Student: The target is a Bacillus transcriptional regulator of the Fnr family: MKNKDIVHQLKKFPLLASLNKRDLEDMKQFIYWRSYHKGQILFMEDDPRERMYLLLDGFIKLEKSNEAGSMFYTDYVRPHTLFPFGGLFRDEHYHYAAEALTDIELYYIPMNIFEDLVRDNKNLLYDILNHLSDILALHEERLKRITLSHAHDRVTQAIYYLTESLGQKESNSTVINCPITAAEIAKISGTSRETVSAVLKKLRCEGVISQMNKQIMINRPEYFM

The starting design is a 63-residue minibinder: MTKYERADVEFLQRRAARKGMSPEEAAAELERQRAAFARFYAGVDPKDKPLVEYPDDPLLLRR

Predicted complex (target, then binder):
Amino acid sequence: MKNKDIVHQLKKFPLLASLNKRDLEDMKQFIYWRSYHKGQILFMEDDPRERMYLLLDGFIKLEKSNEAGSMFYTDYVRPHTLFPFGGLFRDEHYHYAAEALTDIELYYIPMNIFEDLVRDNKNLLYDILNHLSDILALHEERLKRITLSHAHDRVTQAIYYLTESLGQKESNSTVINCPITAAEIAKISGTSRETVSAVLKKLRCEGVISQMNKQIMINRPEYFM
Amino acid sequence: MTKYERADVEFLQRRAARKGMSPEEAAAELERQRAAFARFYAGVDPKDKPLVEYPDDPLLLRR
């Protein structure tokens, strides 16, 4: 891959928009390219936190389980997003595991180089703070969802979360391109797959969502606010 | 010293100079970063591709 192409690819990452040409050129000398097949693990919880990843294509799940093996935390990564941010500047080990939900392509760099670049660039630091604030807001909504007593409300909040995490805007709607199953929504919402399917059917009948080629399209986003 | 290790050292030296570090500060920072680099490179899978070709590439040396 040529130098011009590498810098062009890096500029597709909104979080890197604050890097000047010199910082981008410095960064590229440390970049490795790799692909993973669906189901492959990039890192495990408590592995040494030595890599920052830049997702080019496909989708990633971040997951932490409790000692009983139950899923305790989950989050998702879409293309042109850096990950992980857990423990940034502070911790020597990853906070959670990362698994390819699809075939993926990515770059990775040494974590120490990424953190050094951030320390030296106030605009990048502010962009990271804003990104962390957005992540915090989404997790605050997920915490609120835990207190909802009705399964329908928990399912609709799970769909909202997935829309914000994985959605791509298209004209008058938002599309969740990641192949998220009813079983996955059930896990996120703490409900049964059958309940999720019933809620999805109701939302389709009401024109709130559409489904095509196993993708969910959000036609009326105001419904989830 | 591999070509990657030399590039890493040169990068760190350029950044230390930009930050106005004293020679003692730069040496200590280089030593800390060397350990992090060593751990990182030990974990690189041989089939992972560095994106930048270095000047000592045999194809570039045939001139």

How does it sit on the target?

Tutor: It uses two helices and a loop. The first helix lays F11 against the target's F30 and I113, and offers positive side chains to the target's D23, D26, D116 and D120. The second covers the area around the target's Y32, P110 and N112. The loop that follows makes backbone hydrogen bonds with the target's I31 and W33. All structures and binding effects here are computed, and would need confirming by experiment.

Student: The first candidate is F40H, in the binder's second helix. F40 rests against the target's Y32, R51, Y108, I109 and P110. Is the substitution expected to increase affinity?

Tutor: No, a decrease is expected, and no reliable bound arrangement emerges. Histidine is smaller and more polar than phenylalanine, so it probably suits this largely hydrophobic pocket less well.

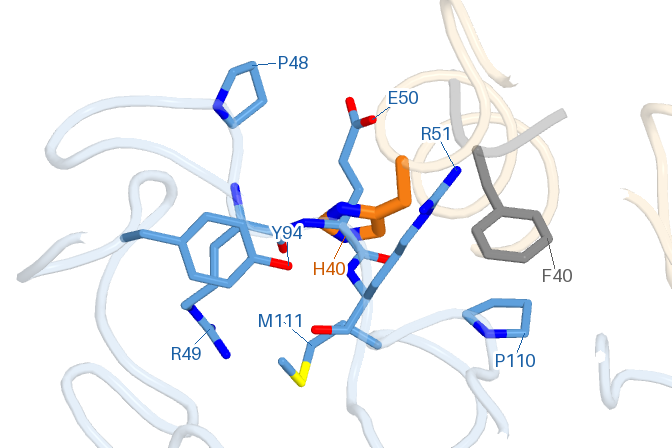
F40H is laid onto the starting pose near the target's E50, R51 and P110, with the old side chain gray, the new one orange and target residues blue. The close-ups each come from a single predicted structure, whose polar contacts are dashed; some don't hold up in repeat predictions, and the text doesn't count them.

Student: Next door, the binder's R39 forms a salt bridge with the target's E50. Does binding survive R39W intact?

Tutor: No, it is predicted to weaken, and the binder's placement becomes uncertain. Tryptophan is bulky and uncharged, so losing the charge pair is a likely cause.

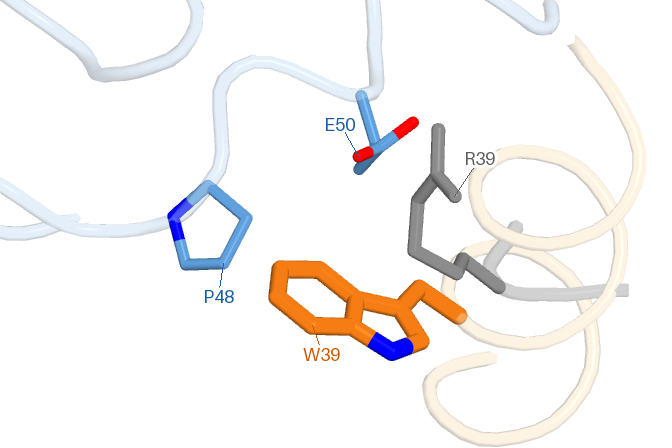
R39W is shown with the target's P48 and E50.

Student: The binder's R15 pairs with the target's D23, D116 and D120, while its loop residue L51 touches the target's I6, I31, W33 and Y107. Can R15D with L51Y be regarded as beneficial?

Tutor: No, the pair is predicted to be detrimental, with no dependable pose. An aspartate facing acidic residues should be repelled, but its effect cannot be separated from the tyrosine's.

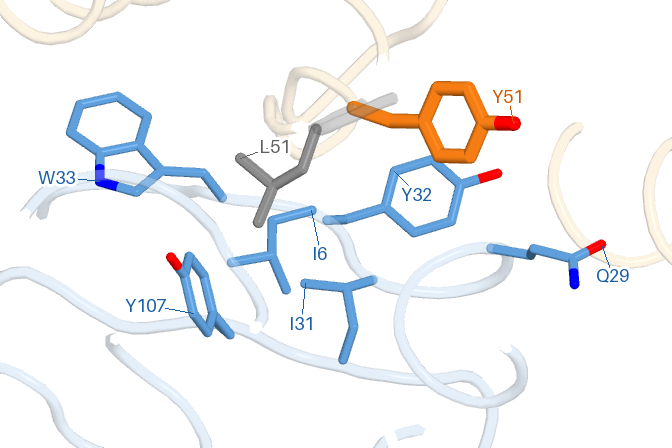
L51Y appears beside the target's I6, I31, W33 and Y107.

Student: In the second helix, F37 contacts the target's F30, P110 and I113. Is the F37L variant going to bind worse than the start?

Tutor: No, it is predicted to bind far better, and becomes the running best. Leucine keeps the same partners. The binder's Q33 gains a backbone hydrogen bond with the target's N112, while its D8 eases off the target's F30. Perhaps the smaller hydrophobic side chain lets the helix settle more comfortably, though the contacts hardly explain so large a gain.

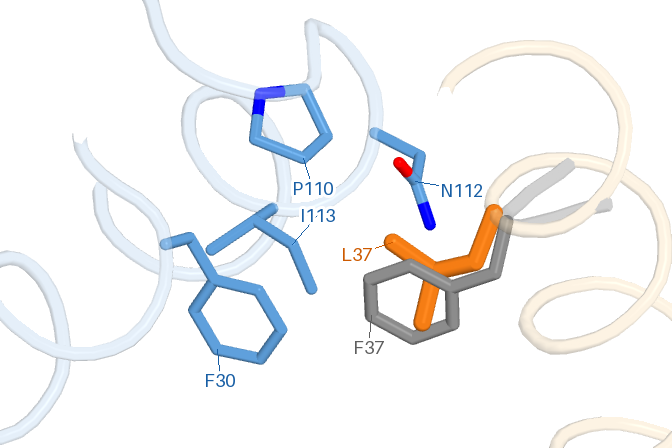
F37L is shown among the target's F30, P110, N112 and I113.

Student: With L37 carried forward, the binder's F40 still occupies its pocket by the target's Y32 and P110. Is binding lost with F40L?

Tutor: Yes, predicted binding declines sharply, and no convincing complex forms. Leucine is hydrophobic, but probably cannot fill the space as a broad, flat ring does.

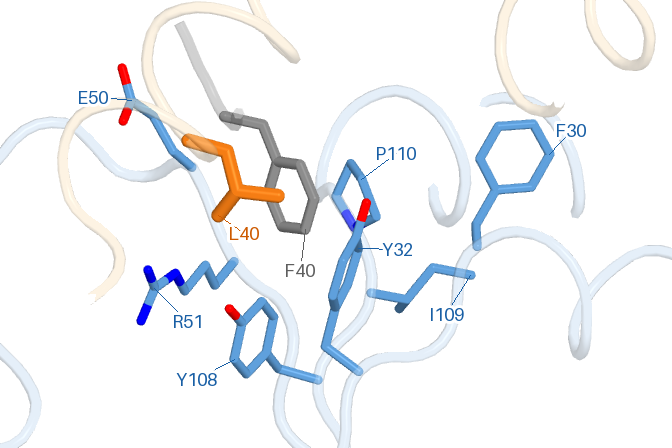
F40L is shown with the target's Y32, R51, Y108 and P110.

Student: D8, in the first helix, now only grazes the target's Q29 and F30. Is binding worse or better with D8R?

Tutor: Neither; it is predicted to stay about the same. Arginine hydrogen-bonds to the backbone of the target's Q29 and leans on F30, and the binder's L59 reaches the target's Y32. The cost of ordering a flexible side chain may offset these contacts. D8 stays.

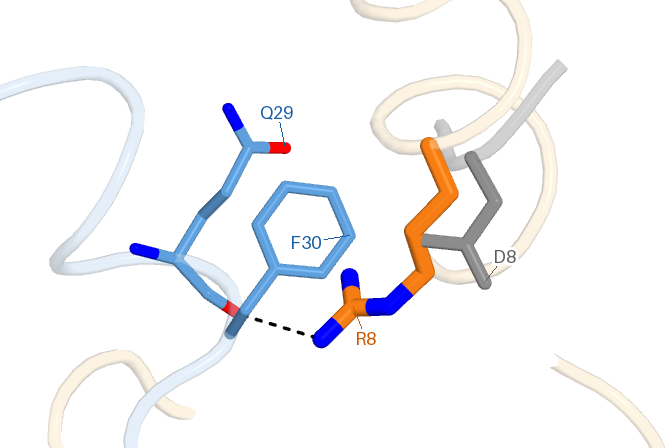
D8R appears next to the target's Q29 and F30.

Student: In the running best, R14 just brushes the target's D26, and the terminal R63 has no lasting contact. Are R14Y and R63Y together expected to increase affinity?

Tutor: No, a decrease is expected. Neither tyrosine engages the target steadily. The first helix gains some hydrophobic contacts, but its R15 loses the salt bridge to the target's D23. Removing positive charge near an acidic surface may be the cost, though neither substitution is tested alone.

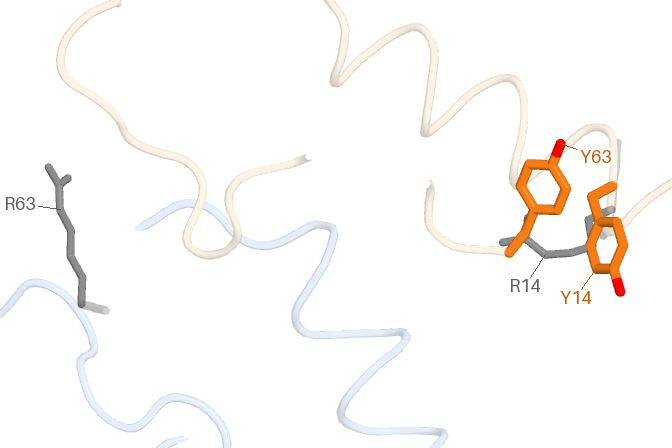
R14Y and R63Y are shown with the earlier binder laid onto the new pose.

Student: F40H comes up again, now alongside L37, replacing the ring that lies against the target's Y32 and Y108. Does binding survive intact?

Tutor: No, it is predicted to weaken greatly, again without a trustworthy pose. A ring alone seems insufficient if it is small and polar.

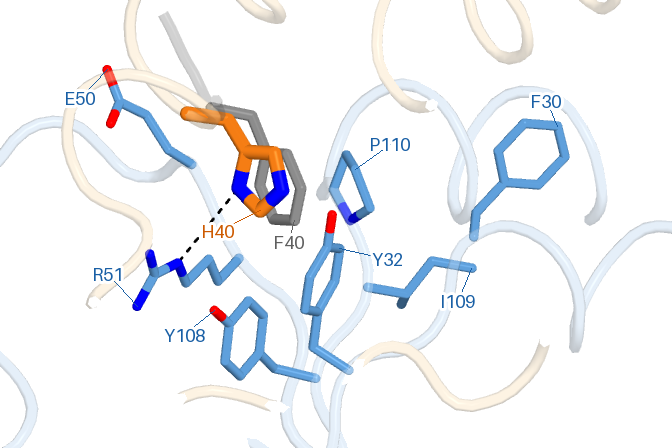
F40H is shown among the target's Y32, R51, Y108 and P110.

Student: Can F40S, replacing the same phenylalanine in the same pocket, be regarded as beneficial?

Tutor: No, it is computed to be strongly detrimental, and the binder finds no clear position. Small, polar serine would presumably leave the pocket mostly empty.

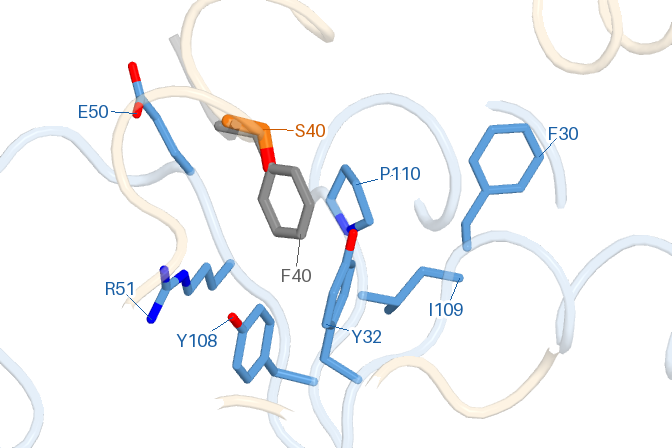
F40S appears with the target's Y32, Y108, I109 and P110.

Student: F40 spans that pocket from the target's Y32 to I109 and P110. Is the F40M variant going to bind worse?

Tutor: Yes, far worse by prediction. Methionine keeps the target's R51, Y108 and P110 and adds E50, but loses Y32 and I109. The binder's L37 also loses the target's F30, and its R15 the bridge to D23. A flexible chain apparently cannot reproduce the ring's shape.

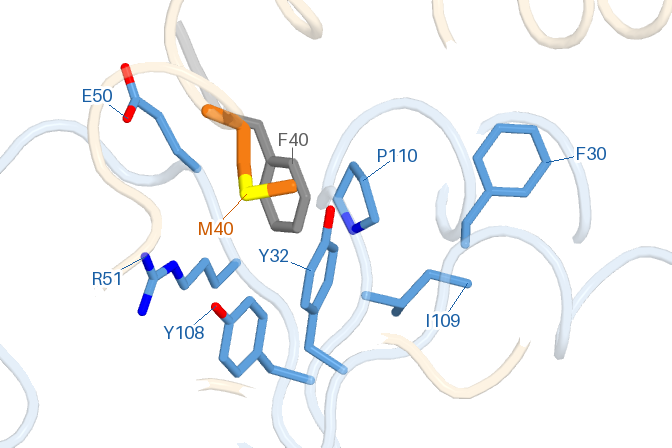
F40M is shown near the target's Y32, E50, R51 and Y108.

Student: The binder's A36 lies against the target's N112, one helical turn from F40 in its pocket. Is binding lost with A36D plus F40L?

Tutor: Yes, modelled binding declines steeply, with no reliable placement. F40L alone already does that, so this says little about the aspartate.

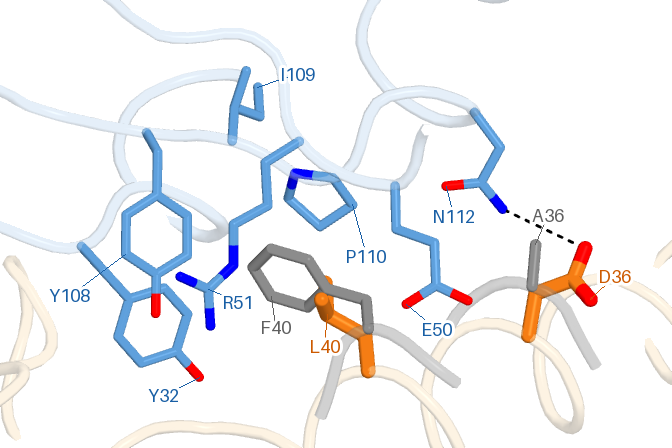
A36D and F40L are shown with the target's Y32, Y108, P110 and N112.

Student: K19, in the first helix, makes a salt bridge with the target's D116 and touches D120. Is binding worse or better with K19Y?

Tutor: Worse, in the prediction. Tyrosine hydrogen-bonds to D116, but the charge pair is gone, as is the bridge from the binder's R15 to the target's D23. Despite some new packing along the helix, this acidic patch seems to prefer a positive partner.

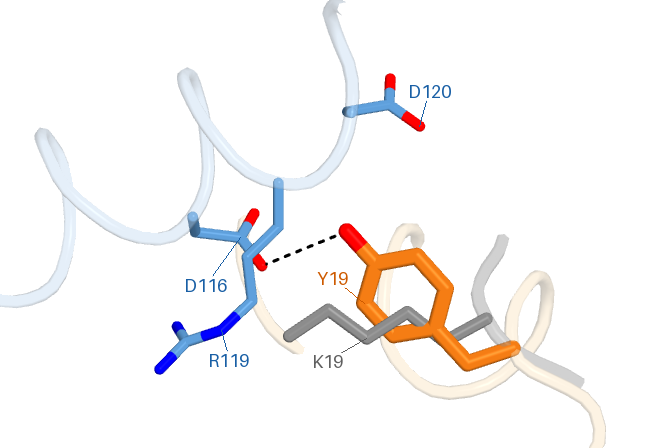
K19Y is shown by the target's D116, R119 and D120, with the earlier binder laid onto the new pose.

Student: The running best still carries only F37L. Its G43, ending the second helix, makes a backbone hydrogen bond to the target's R51, and its L51 touches the target's I6, I31 and Y107. Is G43T with L51F expected to increase affinity?

Tutor: Yes, an increase is expected, and both are carried forward. Threonine keeps the backbone bond, adds another hydrogen bond to the target's R51 and touches E50. Phenylalanine keeps leucine's contacts, including the backbone bond with the target's I31, and reaches K2 and N3. Either the added polar contact or the broader packing could be responsible, or both.

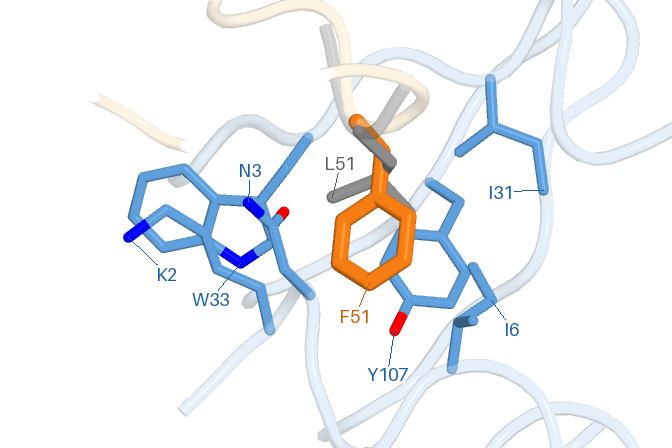
L51F appears among the target's K2, N3, I6, I31 and Y107.

Student: So the binder's T43 now engages the target's E50 and R51. Does binding survive T43Y intact?

Tutor: No, it is predicted to weaken greatly, so T43 stays. Tyrosine touches the target's P48 and E50 and keeps the backbone bond, but loses the additional hydrogen bond to R51. The binder's R15 also loses its bond to the backbone of the target's D116. Tyrosine's hydroxyl probably sits too far out to stand in for threonine's.

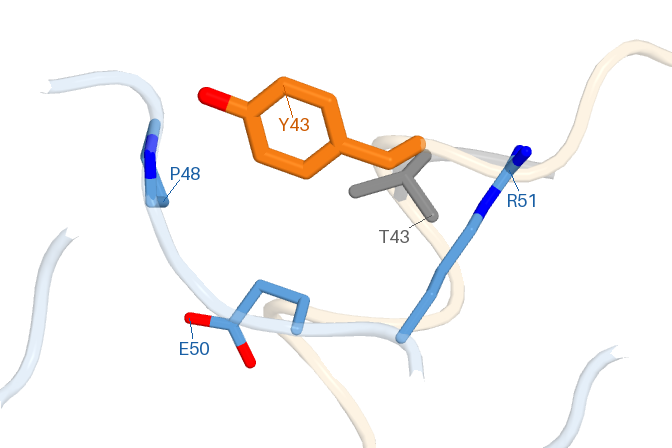
T43Y is shown with the target's P48, E50 and R51.

Student: Y4, early in the binder's first helix, has no stable contact with the target. Can Y4R be regarded as beneficial?

Tutor: Yes, it is predicted to be beneficial, and joins the running best. Arginine only skims the target's Y32, while the binder's Y41 and V44 gain contacts with the target's Y32 and Y108, respectively. The effect may be indirect, since arginine's own contact explains little.

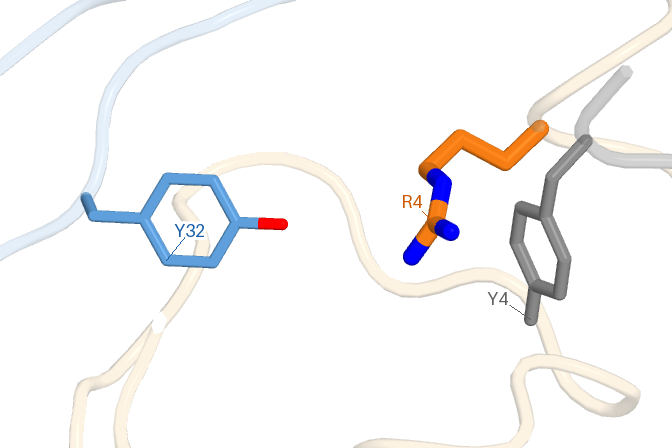
Y4R is shown near the target's Y32.

Student: Which candidate is best overall?

Tutor: The one carrying Y4R, F37L, G43T and L51F, which is predicted to bind far better than the start, with a confidently modelled interface. Its sequence is: MTKRERADVEFLQRRAARKGMSPEEAAAELERQRAALARFYATVDPKDKPFVEYPDDPLLLRR

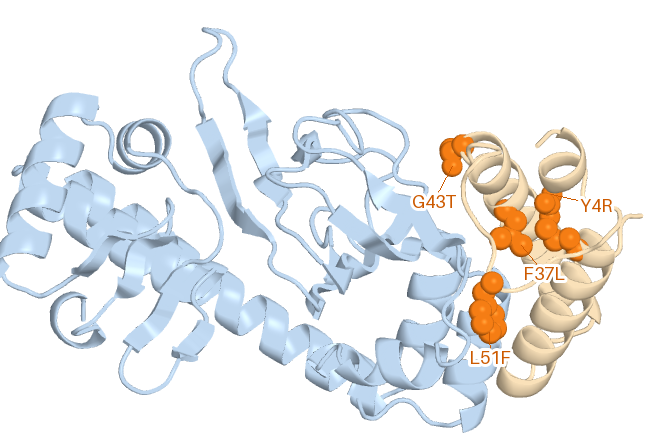
The whole final complex has the target in pale blue, the binder in pale orange and the side chains that differ from the start as orange spheres.

Student: What does this target want from a binder?

Tutor: The predictions favor a closely fitted hydrophobic center with charge pairs around it. On the binder, that means phenylalanine at 40, in the pocket by the target's Y32, Y108 and P110, and leucine rather than phenylalanine at 37, against the target's F30 and I113.

They favor positive side chains at binder positions 15, 19 and 39, facing the target's D23, D116, D120 and E50, although 15 changes only as part of a pair. Threonine at 43 and phenylalanine at 51 are favored together, with the loop keeping its backbone bonds to the target's I31 and W33. Arginine is preferred to tyrosine at 4, while at 8 it makes little difference.

They argue against histidine, leucine, serine or methionine at 40, against a bulky tyrosine at 43, and against trading the binder's salt-bridging positive residues for aromatic ones.